Fitting an antibody Fv to a bacterial zinc-finger protein

An acidic side chain is costly to take out of water unless a partner replaces the hydrogen bonds it loses, while an oily one benefits from being covered. This site poses both problems at once, mixing aspartates and glutamates with leucines and aromatic rings, mostly on loops. It belongs to a transcription factor zinc-finger domain-containing protein from Gammaproteobacteria, and the binder is an antibody Fv.

Target sequence: MSCPLCGNTNALEDLSFGGGLRIYCEPCGGFYRISTTLNALADGKAYDTERTRARLKKKRETDKLEDQEPALGAEDKDLLVEPN

Starting design: VH: EVQLLESGGGLVQPGGSLRLSCAASGFTLSDYVMSWVRQAPGKGLEWVSSIDDDGGNTYYADSVKGRFTISRDNSKNTLYLQMNSLRAEDTAVYYCARHGGRGGSSGIAIRVWGQGTTVTVSS VL: QAVLTQPASLSASPGASASLTCTLRSGISVSQNMIYWYQQKPGSPPQYLLRYFPDSYKQQGSGVPSRFSGSKDASANAGILLISGLQSEDEADYYCMIHGINSVVFGGGTKLTVL

A model of the two together, with the target as the first chain:
């Protein structure tokens, strides 16, 4: 699938996840999640790839839990931009 | 040191009840998904139940739904399993297990295991 | 059909490699599920070994030797635990696991004997 953040066509969705999207994208640093709410808000828009990657990196660095991937929610709608 | 210490196992008759406890130390239990996993003598691992980090969601194997209740007391940093209407097939070692993260049961490993407590259901 | 199927036993010689398979039921794709592996030695609780999703993503448990590795065989719909350079202490029961929707599922386990 195409990564919703960067367009990487080798991204994978983990279909065992039931709370929005859980995506694996190597250029974006691995696993991340998008809430159902943010995914709906992103319809017809794009993510600012570099700002979003930076936010994901910061979330990974601040979370003390071993397996927790970063999550983007409605509070992250500032990352949405108009498509070119 | 991260530790999980189970207690409350024992011998009980079919139809009886038992409550297992799991005292957590070295971490805050409410930050993690917690599970009970059992193993019958000479058999494989069987997931029993999970509770998410905020305690708002609980999950059960079909074999125990309606009979078992997972809960926790965050002030005591302790996980519980209330087992009712016990059957011979519930005989097992019951492990307390901490996953490596929060949120639903998806995408996280079981990182810490207790030593287990033995439940025997026998007439 | 069981959700995860593992062979009951496997034997291999010291220094050789063992390939332990975990086959997912029809309708559950190995390409879209994280596979977790656990080792259990007699008289002990299980221990986390590793998890594997695509070839470029894997995570070893703390202290797990690099001779343990994971992969997937999409044509067989199976996860694979490879143990290279087998040592006598690798003799154990090995379990695969996946998450389902609101559930956790283990395979039946494989007893690895190192002869």
């Amino acid at each position: 699938m195409s990564c919703p953040l960067c367009g990487n066509t080798n991204a994978l969705e983990d279909l065992s996840f039931g709370g929005g999207l859980r995506i694996y994208c190597e250029p974006c640093g691995g696993f991340y999640r998008i809430s159902t709410t943010l995914n709906a808000l992103a319809d017809g828009k794009a993510y600012d790839t570099e700002r979003t990657r930076a936010r994901l990196k910061k979330k990974r660095e601040t979370d003390k839990l071993e397996d927790q991937e970063p999550a983007l929610g409605a509070e992250d709608k500032d990352l949405l931009v108009e498509p070119n | 040191e991260v530790q999980l210490l189970e207690s409350g196992g024992g011998l009980v008759q079919p139809g009886g009840s038992l409550r297992l406890s799991c005292a957590a130390s070295g971490f805050t239990l409410s930050d993690y998904v917690m599970s009970w996993v059992r193993q019958a003598p000479g058999k494989g691992l069987e997931w029993v139940s999970s509770i998410d980090d905020d305690g708002g969601n609980t999950y059960y194997a079909d074999s125990v739904k309606g009979r078992f209740t997972i809960s926790r007391d965050n002030s005591k940093n302790t996980l519980y399993l209330q087992m009712n209407s016990l059957r011979a097939e519930d005989t097992a070692v019951y492990y307390c297990a901490r996953h490596g993260g929060r949120g639903g049961s998806s995408g996280i490993a079981i990182r810490v295991w207790g030593q287990g407590t033995t439940v025997t259901v026998s007439s | 059909q069981a959700v995860l199927t593992q062979p009951a036993s496997l034997s291999a010689s010291p220094g050789a490699s063992a390939s332990l398979t975990c086959t997912l039921r029809s309708g559950i794709s190995v390409s879209q599920n994280m596979i977790y592996w656990y080792q259990q030695k007699p008289g002990s609780p299980p221990q986390y070994l590793l998890r594997y999703f695509p070839d470029s993503y894997k995570q070893q448990g703390s202290g797990v030797p690099s001779r343990f590795s994971g992969s997937k065989d999409a044509s067989a719909n199976a996860g694979i635990l490879l143990i290279s350079g087998l040592q006598s202490e690798d003799e154990a029961d090995y379990y695969c696991m996946i998450h389902g929707i609101n559930s956790v599922v283990f395979g039946g386990g494989t007893k690895l004997t190192v002869l």

All structures and binding outcomes here are computed, not measured. Binder residues are marked VH or VL, and all others belong to the target. Numbering runs sequentially along each chain. Each round edits the baseline, meaning the best design so far.

1. Problem: Which way does predicted affinity move with VH p.Asp31Trp + VH p.Tyr32Val? Solution: Sharply downward, so the starting design remains the baseline. In CDR-H1, VH Tyr32 rests against target Leu65, which VH Asp31 only grazes. The variant cannot be placed reliably on the target. Valine may be too short to replace the ring, or tryptophan too bulky for the edge of the site.

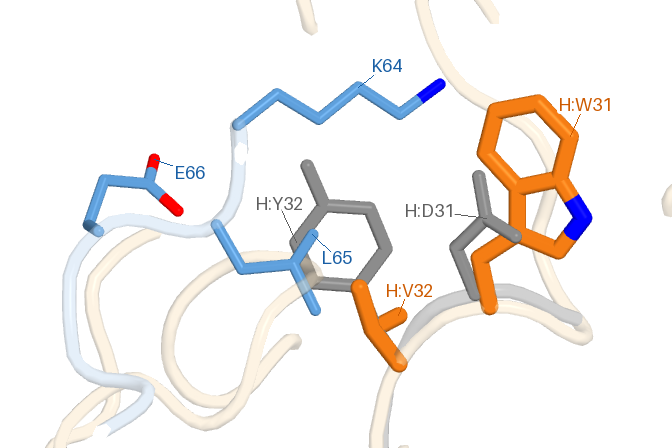
VH p.Tyr32Val + VH p.Asp31Trp overlaid on the baseline pose, with old side chains gray, new ones orange, and target Lys64, Leu65 and Glu66 blue. In every panel, a dashed line is a polar contact in that particular model; the text follows the consensus of the predictions, so the two can differ.

2. Problem: Could VH p.Gly55Arg + VH p.Gly100Pro boost binding? Solution: No, predicted binding falls steeply, and both edits are dropped. VH Gly55 in CDR-H2 has no lasting contact, but VH Gly100 in CDR-H3 hydrogen-bonds backbone to backbone with target Glu66 and Asp67. No dependable complex emerges. Proline lacks an amide hydrogen and restricts the backbone, which makes it the likelier culprit, though it is not tested alone.

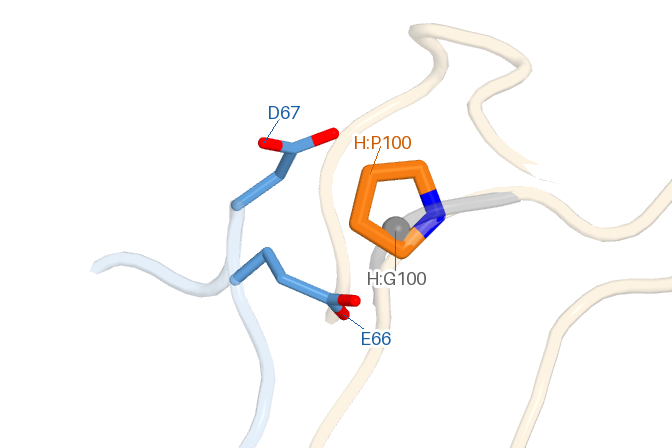
VH p.Gly100Pro overlaid on the baseline pose beside target Glu66 and Asp67.

3. Problem: Is VH p.Arg98His + VH p.Ile108Lys worth synthesizing for tighter binding? Solution: No, it is predicted to bind far worse, and the baseline stands. In CDR-H3, VH Arg98 forms a salt bridge with target Glu66, while VH Ile108 lies against Asp67. The variant's placement is uncertain. Histidine is shorter than arginine and mostly neutral, and adding a lysine nearby does not appear to compensate.

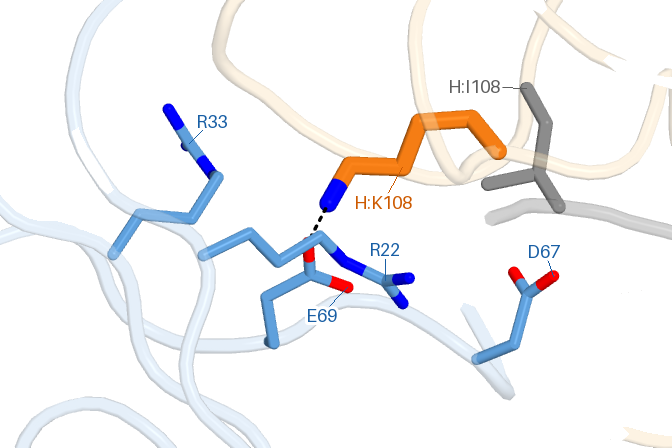
VH p.Ile108Lys with target Arg22, Arg33, Asp67 and Glu69.

4. Problem: What is the expected outcome of VH p.Tyr32Ser + VH p.Ala109Gly? Solution: Diminished binding is predicted, so neither edit stays. In the baseline, VH Tyr32 covers target Leu65, and the backbone of VH Ala109 in CDR-H3 bonds to Asp67. With no trustworthy model of the new complex, the reasons are guesses: serine offers leucine little surface, and glycine may loosen the loop.

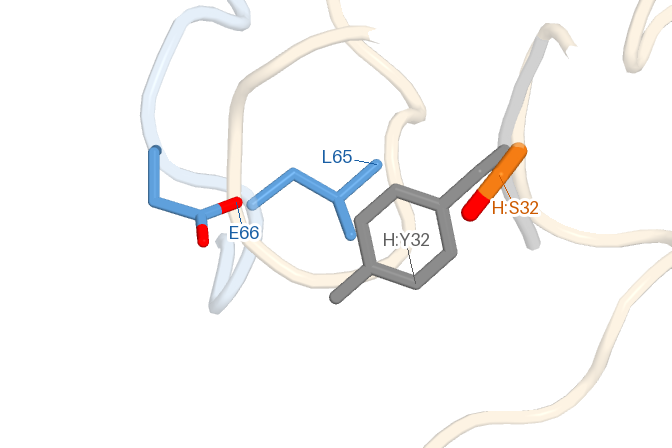
VH p.Tyr32Ser overlaid on the baseline pose near target Leu65 and Glu66.

5. Problem: In which direction does modelled affinity move with VH p.Ile108Thr + VL p.Asn33His? Solution: Upward, and both edits enter the baseline. VH Thr108 sits against target Asp67 as isoleucine does, perhaps offering the carboxylate a more polar neighbour. In CDR-L1, VL Asn33 only brushes Asp14 and Ser16, whereas VL His33 settles against Leu15 and Ser16 and hydrogen-bonds to the latter. Elsewhere, VH Ser105 gains a hydrogen bond to Glu69, and VL Ile101 meets Gly18. Either edit, or both, could drive the gain.

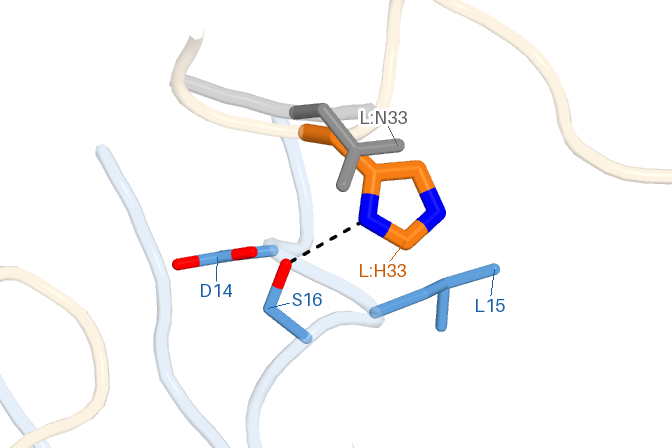
VL p.Asn33His with target Asp14, Leu15 and Ser16.

6. Problem: Could VH p.Ser106Thr + VL p.His33Ser strengthen binding? Solution: No, the pair is predicted to weaken it and is discarded. VH Ser106 in CDR-H3 nestles against target Ser16 and Phe17, but threonine holds no stable contact. VL Ser33 merely skims Asp14 and Ser16, probably lacking histidine's reach. The hydrogen bonds from VH Gly104 to Arg33 and VH Ser105 to Glu69 also disappear. New ones form to Arg22 and Asp67, but VL Arg51 now lies near the like-charged target Arg22.

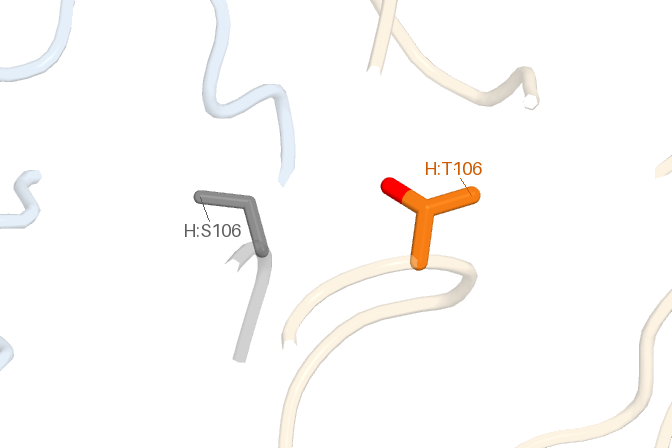
VH p.Ser106Thr, with the baseline binder overlaid on the variant's pose.

7. Problem: If the goal is tighter binding, is VH p.Gly100Ala + VH p.Arg111Gln worth making? Solution: No, computed binding is much worse, and the baseline holds. VH Arg111 in CDR-H3 lies along target Glu66 and Asp67 and pairs with the charge of Asp67. Neutral glutamine bonds only to the Glu66 backbone. VH Ala100 loses glycine's backbone hydrogen bonds, the binder shifts, and VH Arg102 lets go of Asp63 and Gln68. Both charge and backbone fit may matter along this acidic loop.

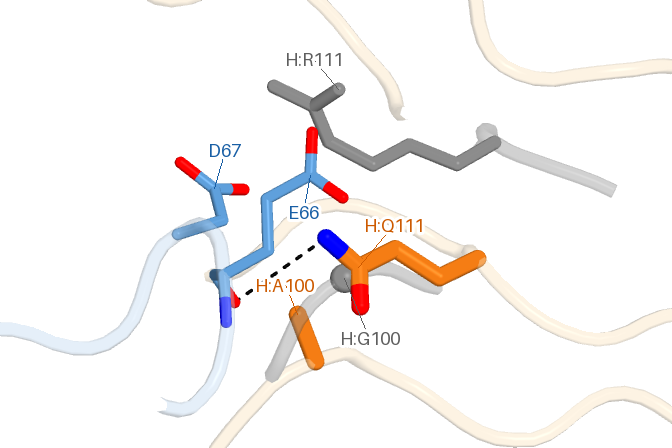
VH p.Gly100Ala + VH p.Arg111Gln with target Glu66 and Asp67.

8. Problem: What should we expect from VH p.Ser106Lys + VH p.Arg111Phe? Solution: Greatly diminished predicted binding, so both edits are left behind. The baseline has a compact serine against target Ser16 and Phe17 and an arginine paired with Asp67. The variant finds no convincing binding position. Lysine may crowd the first spot, and phenylalanine cannot form a salt bridge at the second.

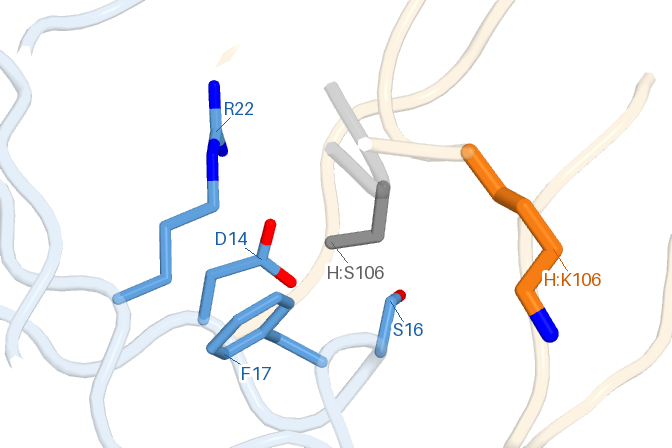
VH p.Ser106Lys overlaid on the baseline pose among target Asp14, Ser16, Phe17 and Arg22.

9. Problem: Where does predicted affinity go with VH p.Gly101Thr + VL p.His33Gln? Solution: Far downward, leaving the baseline unchanged. VH Gly101 in CDR-H3 lightly touches target Leu65, Asp67 and Gln68, while VL His33 engages Leu15 and Ser16. The new contacts cannot be modelled reliably. Branched threonine may disturb a loop shape that glycine permits, and flexible glutamine may be a poor substitute for a flat ring.

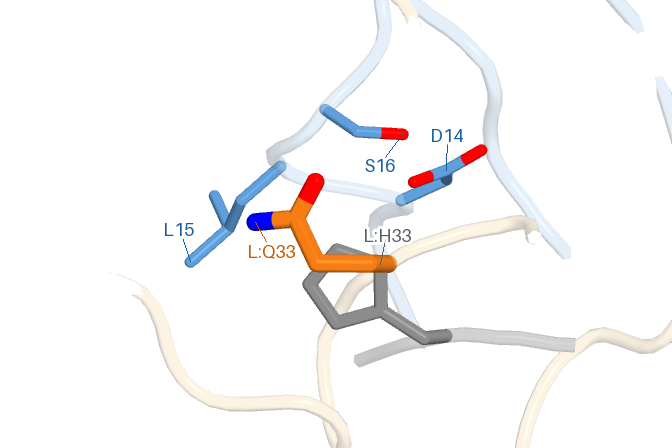
VL p.His33Gln with target Asp14, Leu15 and Ser16.

10. Problem: Could VH p.Arg102Tyr + VH p.Ser106Asn + VH p.Arg111Pro raise affinity? Solution: No, a large drop is predicted, and none is kept. VH Arg102 in CDR-H3 forms a salt bridge with target Asp63, leans on Leu65 and Gln68, and bonds to Gln68 through its backbone. VH Ser106 meets Ser16 and Phe17, and VH Arg111 pairs with Asp67. The variant has no well-defined pose. Removing two positive charges opposite an acidic loop is a plausible cause, though asparagine's size or proline's rigidity could contribute.

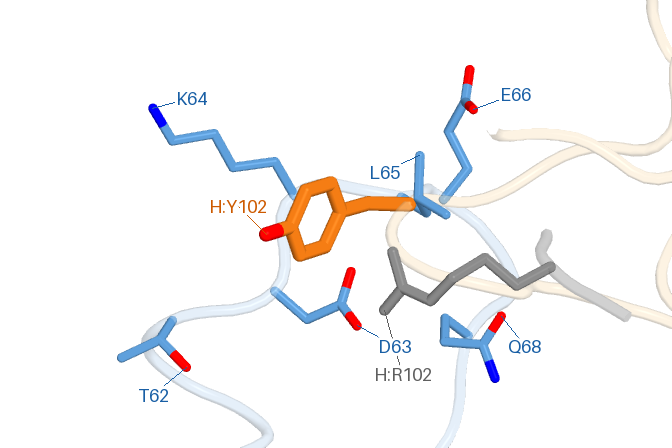
VH p.Arg102Tyr overlaid on the baseline pose near target Asp63, Leu65, Glu66 and Gln68.

11. Problem: Is VH p.Gly55Arg + VL p.Ser31Gly + VL p.Gln32Asn worth synthesizing? Solution: Yes, it is predicted to bind better and becomes the baseline. In CDR-L1, VL Asn32 keeps glutamine's packing and backbone pairing with target Leu15 and adds a hydrogen bond to the Glu13 backbone, so the shorter amide may be better positioned. VL Gly31 grazes Leu12, where serine has no regular contact. VH Arg55, like glycine, does not engage the target. No edit earns sole credit, but tolerance of this arginine adds to the suspicion against proline in round 2.

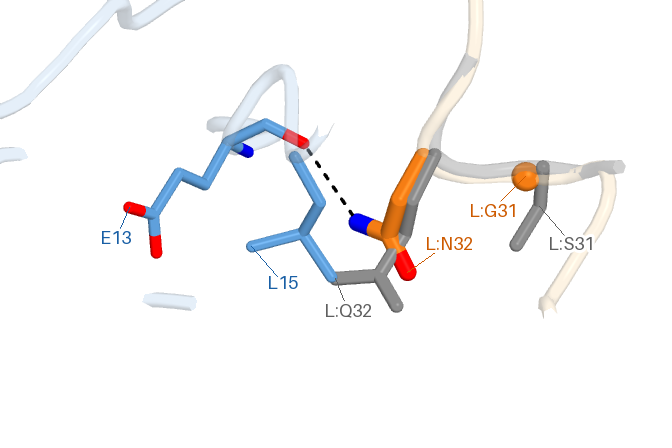
VL p.Gln32Asn + VL p.Ser31Gly with target Glu13 and Leu15.

12. Problem: What binding outcome is expected for VH p.Arg102Lys + VH p.Ser105Tyr + VL p.Pro54Thr? Solution: Much weaker modelled binding, so the baseline stays. VH Lys102 still contacts target Leu65 and Gln68 but loses the Asp63 salt bridge, suggesting that arginine's reach and shape matter alongside its charge. VH Tyr105 in CDR-H3 trades a hydrogen bond with Glu69 for contact with Phe17. In CDR-L2, VL Thr54 scarcely reaches Leu12 and Tyr24, against which proline fits. Backbone hydrogen bonds from VH Gly104 to Arg33 and VL Ser56 to Tyr24 also vanish.

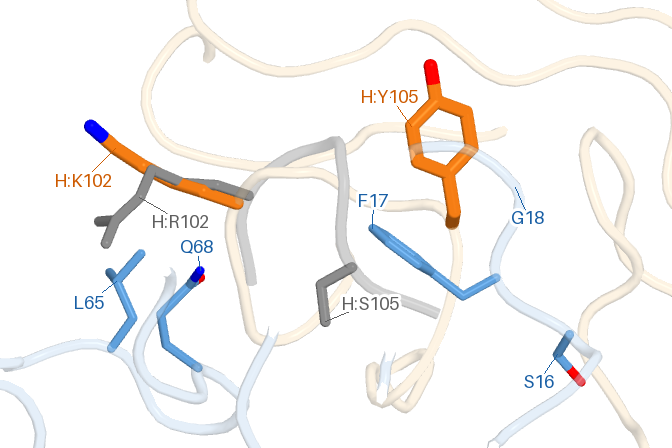
VH p.Ser105Tyr + VH p.Arg102Lys near target Phe17, Leu65 and Gln68, with the baseline binder overlaid on the variant's pose.

13. Problem: Which way does computed affinity move with VH p.Tyr32Ile + VH p.Arg111Ile? Solution: Steeply downward, and both edits are rejected. In this baseline, VH Arg111 forms salt bridges with target Glu66 and Asp67, and VH Tyr32 still covers Leu65. The variant yields no credible arrangement. Isoleucine has neither the charge of one nor the broad ring of the other, and either loss could matter.

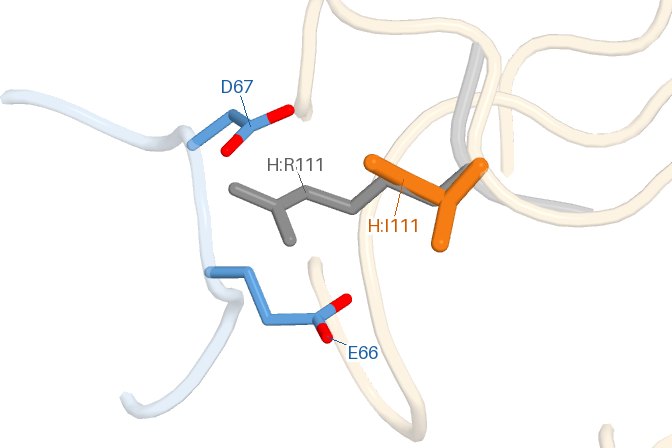
VH p.Arg111Ile overlaid on the baseline pose beside target Glu66 and Asp67.

14. Problem: Could VH p.Asp54Glu + VL p.Gly31Val boost binding? Solution: Yes, predicted binding improves, and both edits join the baseline. Neither acid at VH position 54 in CDR-H2 makes lasting contact with the target, and VL Val31 only brushes target Leu12, as glycine does. The contacts do not explain this gain.

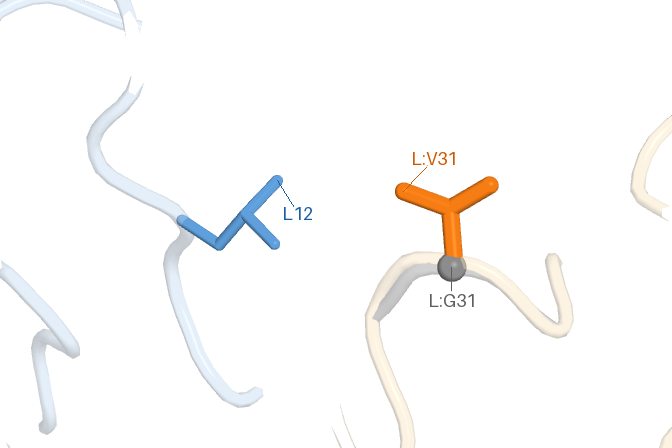
VL p.Gly31Val beside target Leu12.

15. Problem: Does VH p.Gly107Ser + VL p.Asn32Tyr merit synthesis? Solution: No, it is expected to bind worse, so the baseline is retained. VH Ser107 in CDR-H3 presses on target Arg22, which glycine only skims. VL Tyr32 keeps the Leu15 contacts and reaches Leu12, but gives up the hydrogen bond to Glu13. Meanwhile, VH Ser106 loses its hydrogen bond to Asp14 and its contact with Ser16, and VL Pro54 parts from Leu12. The added bulk may displace more useful interactions than it creates.

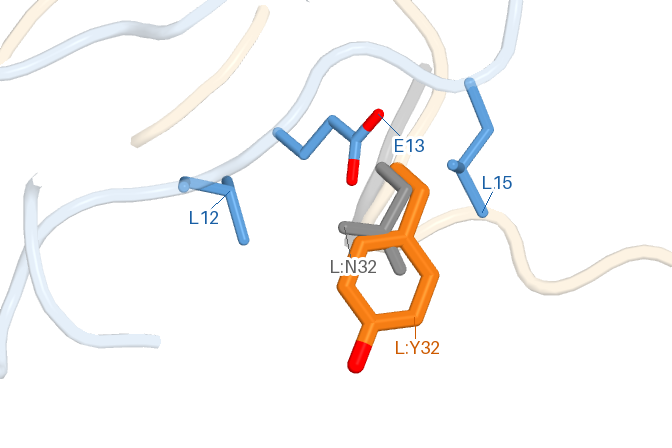
VL p.Asn32Tyr with target Leu12, Glu13 and Leu15.

16. Problem: What is the expected result of VH p.Ser106Lys + VL p.Pro54Phe? Solution: A large loss of predicted binding, and neither edit is carried forward. VH Ser106 hydrogen-bonds to target Asp14 while touching Ser16 and Phe17, and VL Pro54 fits against Leu12 and Tyr24. Where the variant would sit is unclear. Both replacements are much larger, so crowding is a reasonable inference.

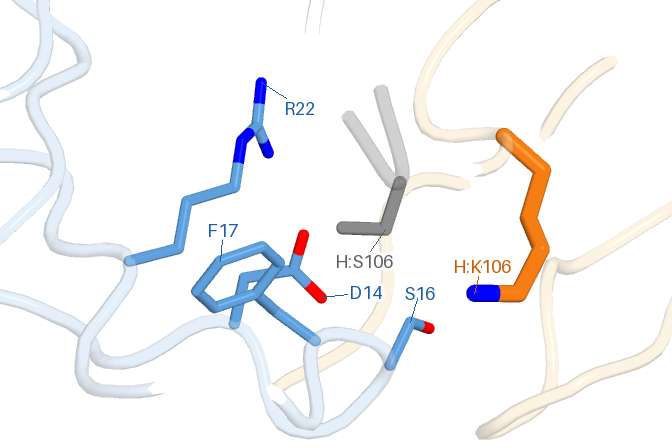
VH p.Ser106Lys overlaid on the baseline pose with target Asp14, Ser16, Phe17 and Arg22.

The best design overall comes from round 14. Relative to the start, it carries VH p.Asp54Glu + VH p.Gly55Arg + VH p.Ile108Thr + VL p.Ser31Val + VL p.Gln32Asn + VL p.Asn33His. It is predicted to bind far better than the starting design, with moderate confidence in the modelled interface.

Final design: VH: EVQLLESGGGLVQPGGSLRLSCAASGFTLSDYVMSWVRQAPGKGLEWVSSIDDERGNTYYADSVKGRFTISRDNSKNTLYLQMNSLRAEDTAVYYCARHGGRGGSSGTAIRVWGQGTTVTVSS VL: QAVLTQPASLSASPGASASLTCTLRSGISVVNHMIYWYQQKPGSPPQYLLRYFPDSYKQQGSGVPSRFSGSKDASANAGILLISGLQSEDEADYYCMIHGINSVVFGGGTKLTVL

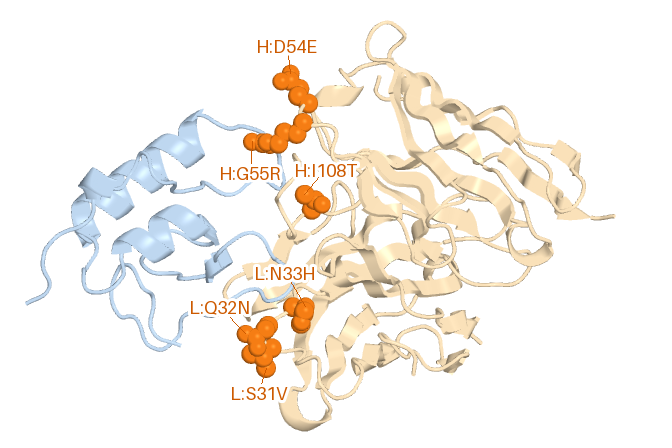
The whole final complex, with the target pale blue, the binder pale orange, and side chains that differ from the start as orange spheres.

Opposite the target's acidic loop, the predictions favor arginines in CDR-H3: VH Arg102 for Asp63, and VH Arg111 for Glu66 and Asp67. Small residues complete the fit, with VH Gly100 and VH Ala109 offering their backbones to Asp67, VH Thr108 resting against it, and VH Ser105 bonding to Glu69. The ring of VH Tyr32 covers Leu65.

Along the target loop from Leu12 to Gly18, they favor modestly sized hydrogen-bonding side chains: VL Asn32, VL His33 and VH Ser106. The hydrophobic patch of Leu12, Tyr24 and Phe31 is met by nonpolar and aromatic surfaces from VL Met34, VL Phe53, VL Pro54 and VL Tyr57, although only the proline is ever edited.

Because every round combines edits, each positional preference is an inference. Taken together, the predictions argue against replacing VH Arg102 or VH Arg111, removing the rings of VH Tyr32 or VL His33, restricting the CDR-H3 glycines, or adding bulk at VH Ser106 and VL Pro54. They favor preserving the charge pairs and close backbone fit of CDR-H3 while refining the polar contacts of CDR-L1.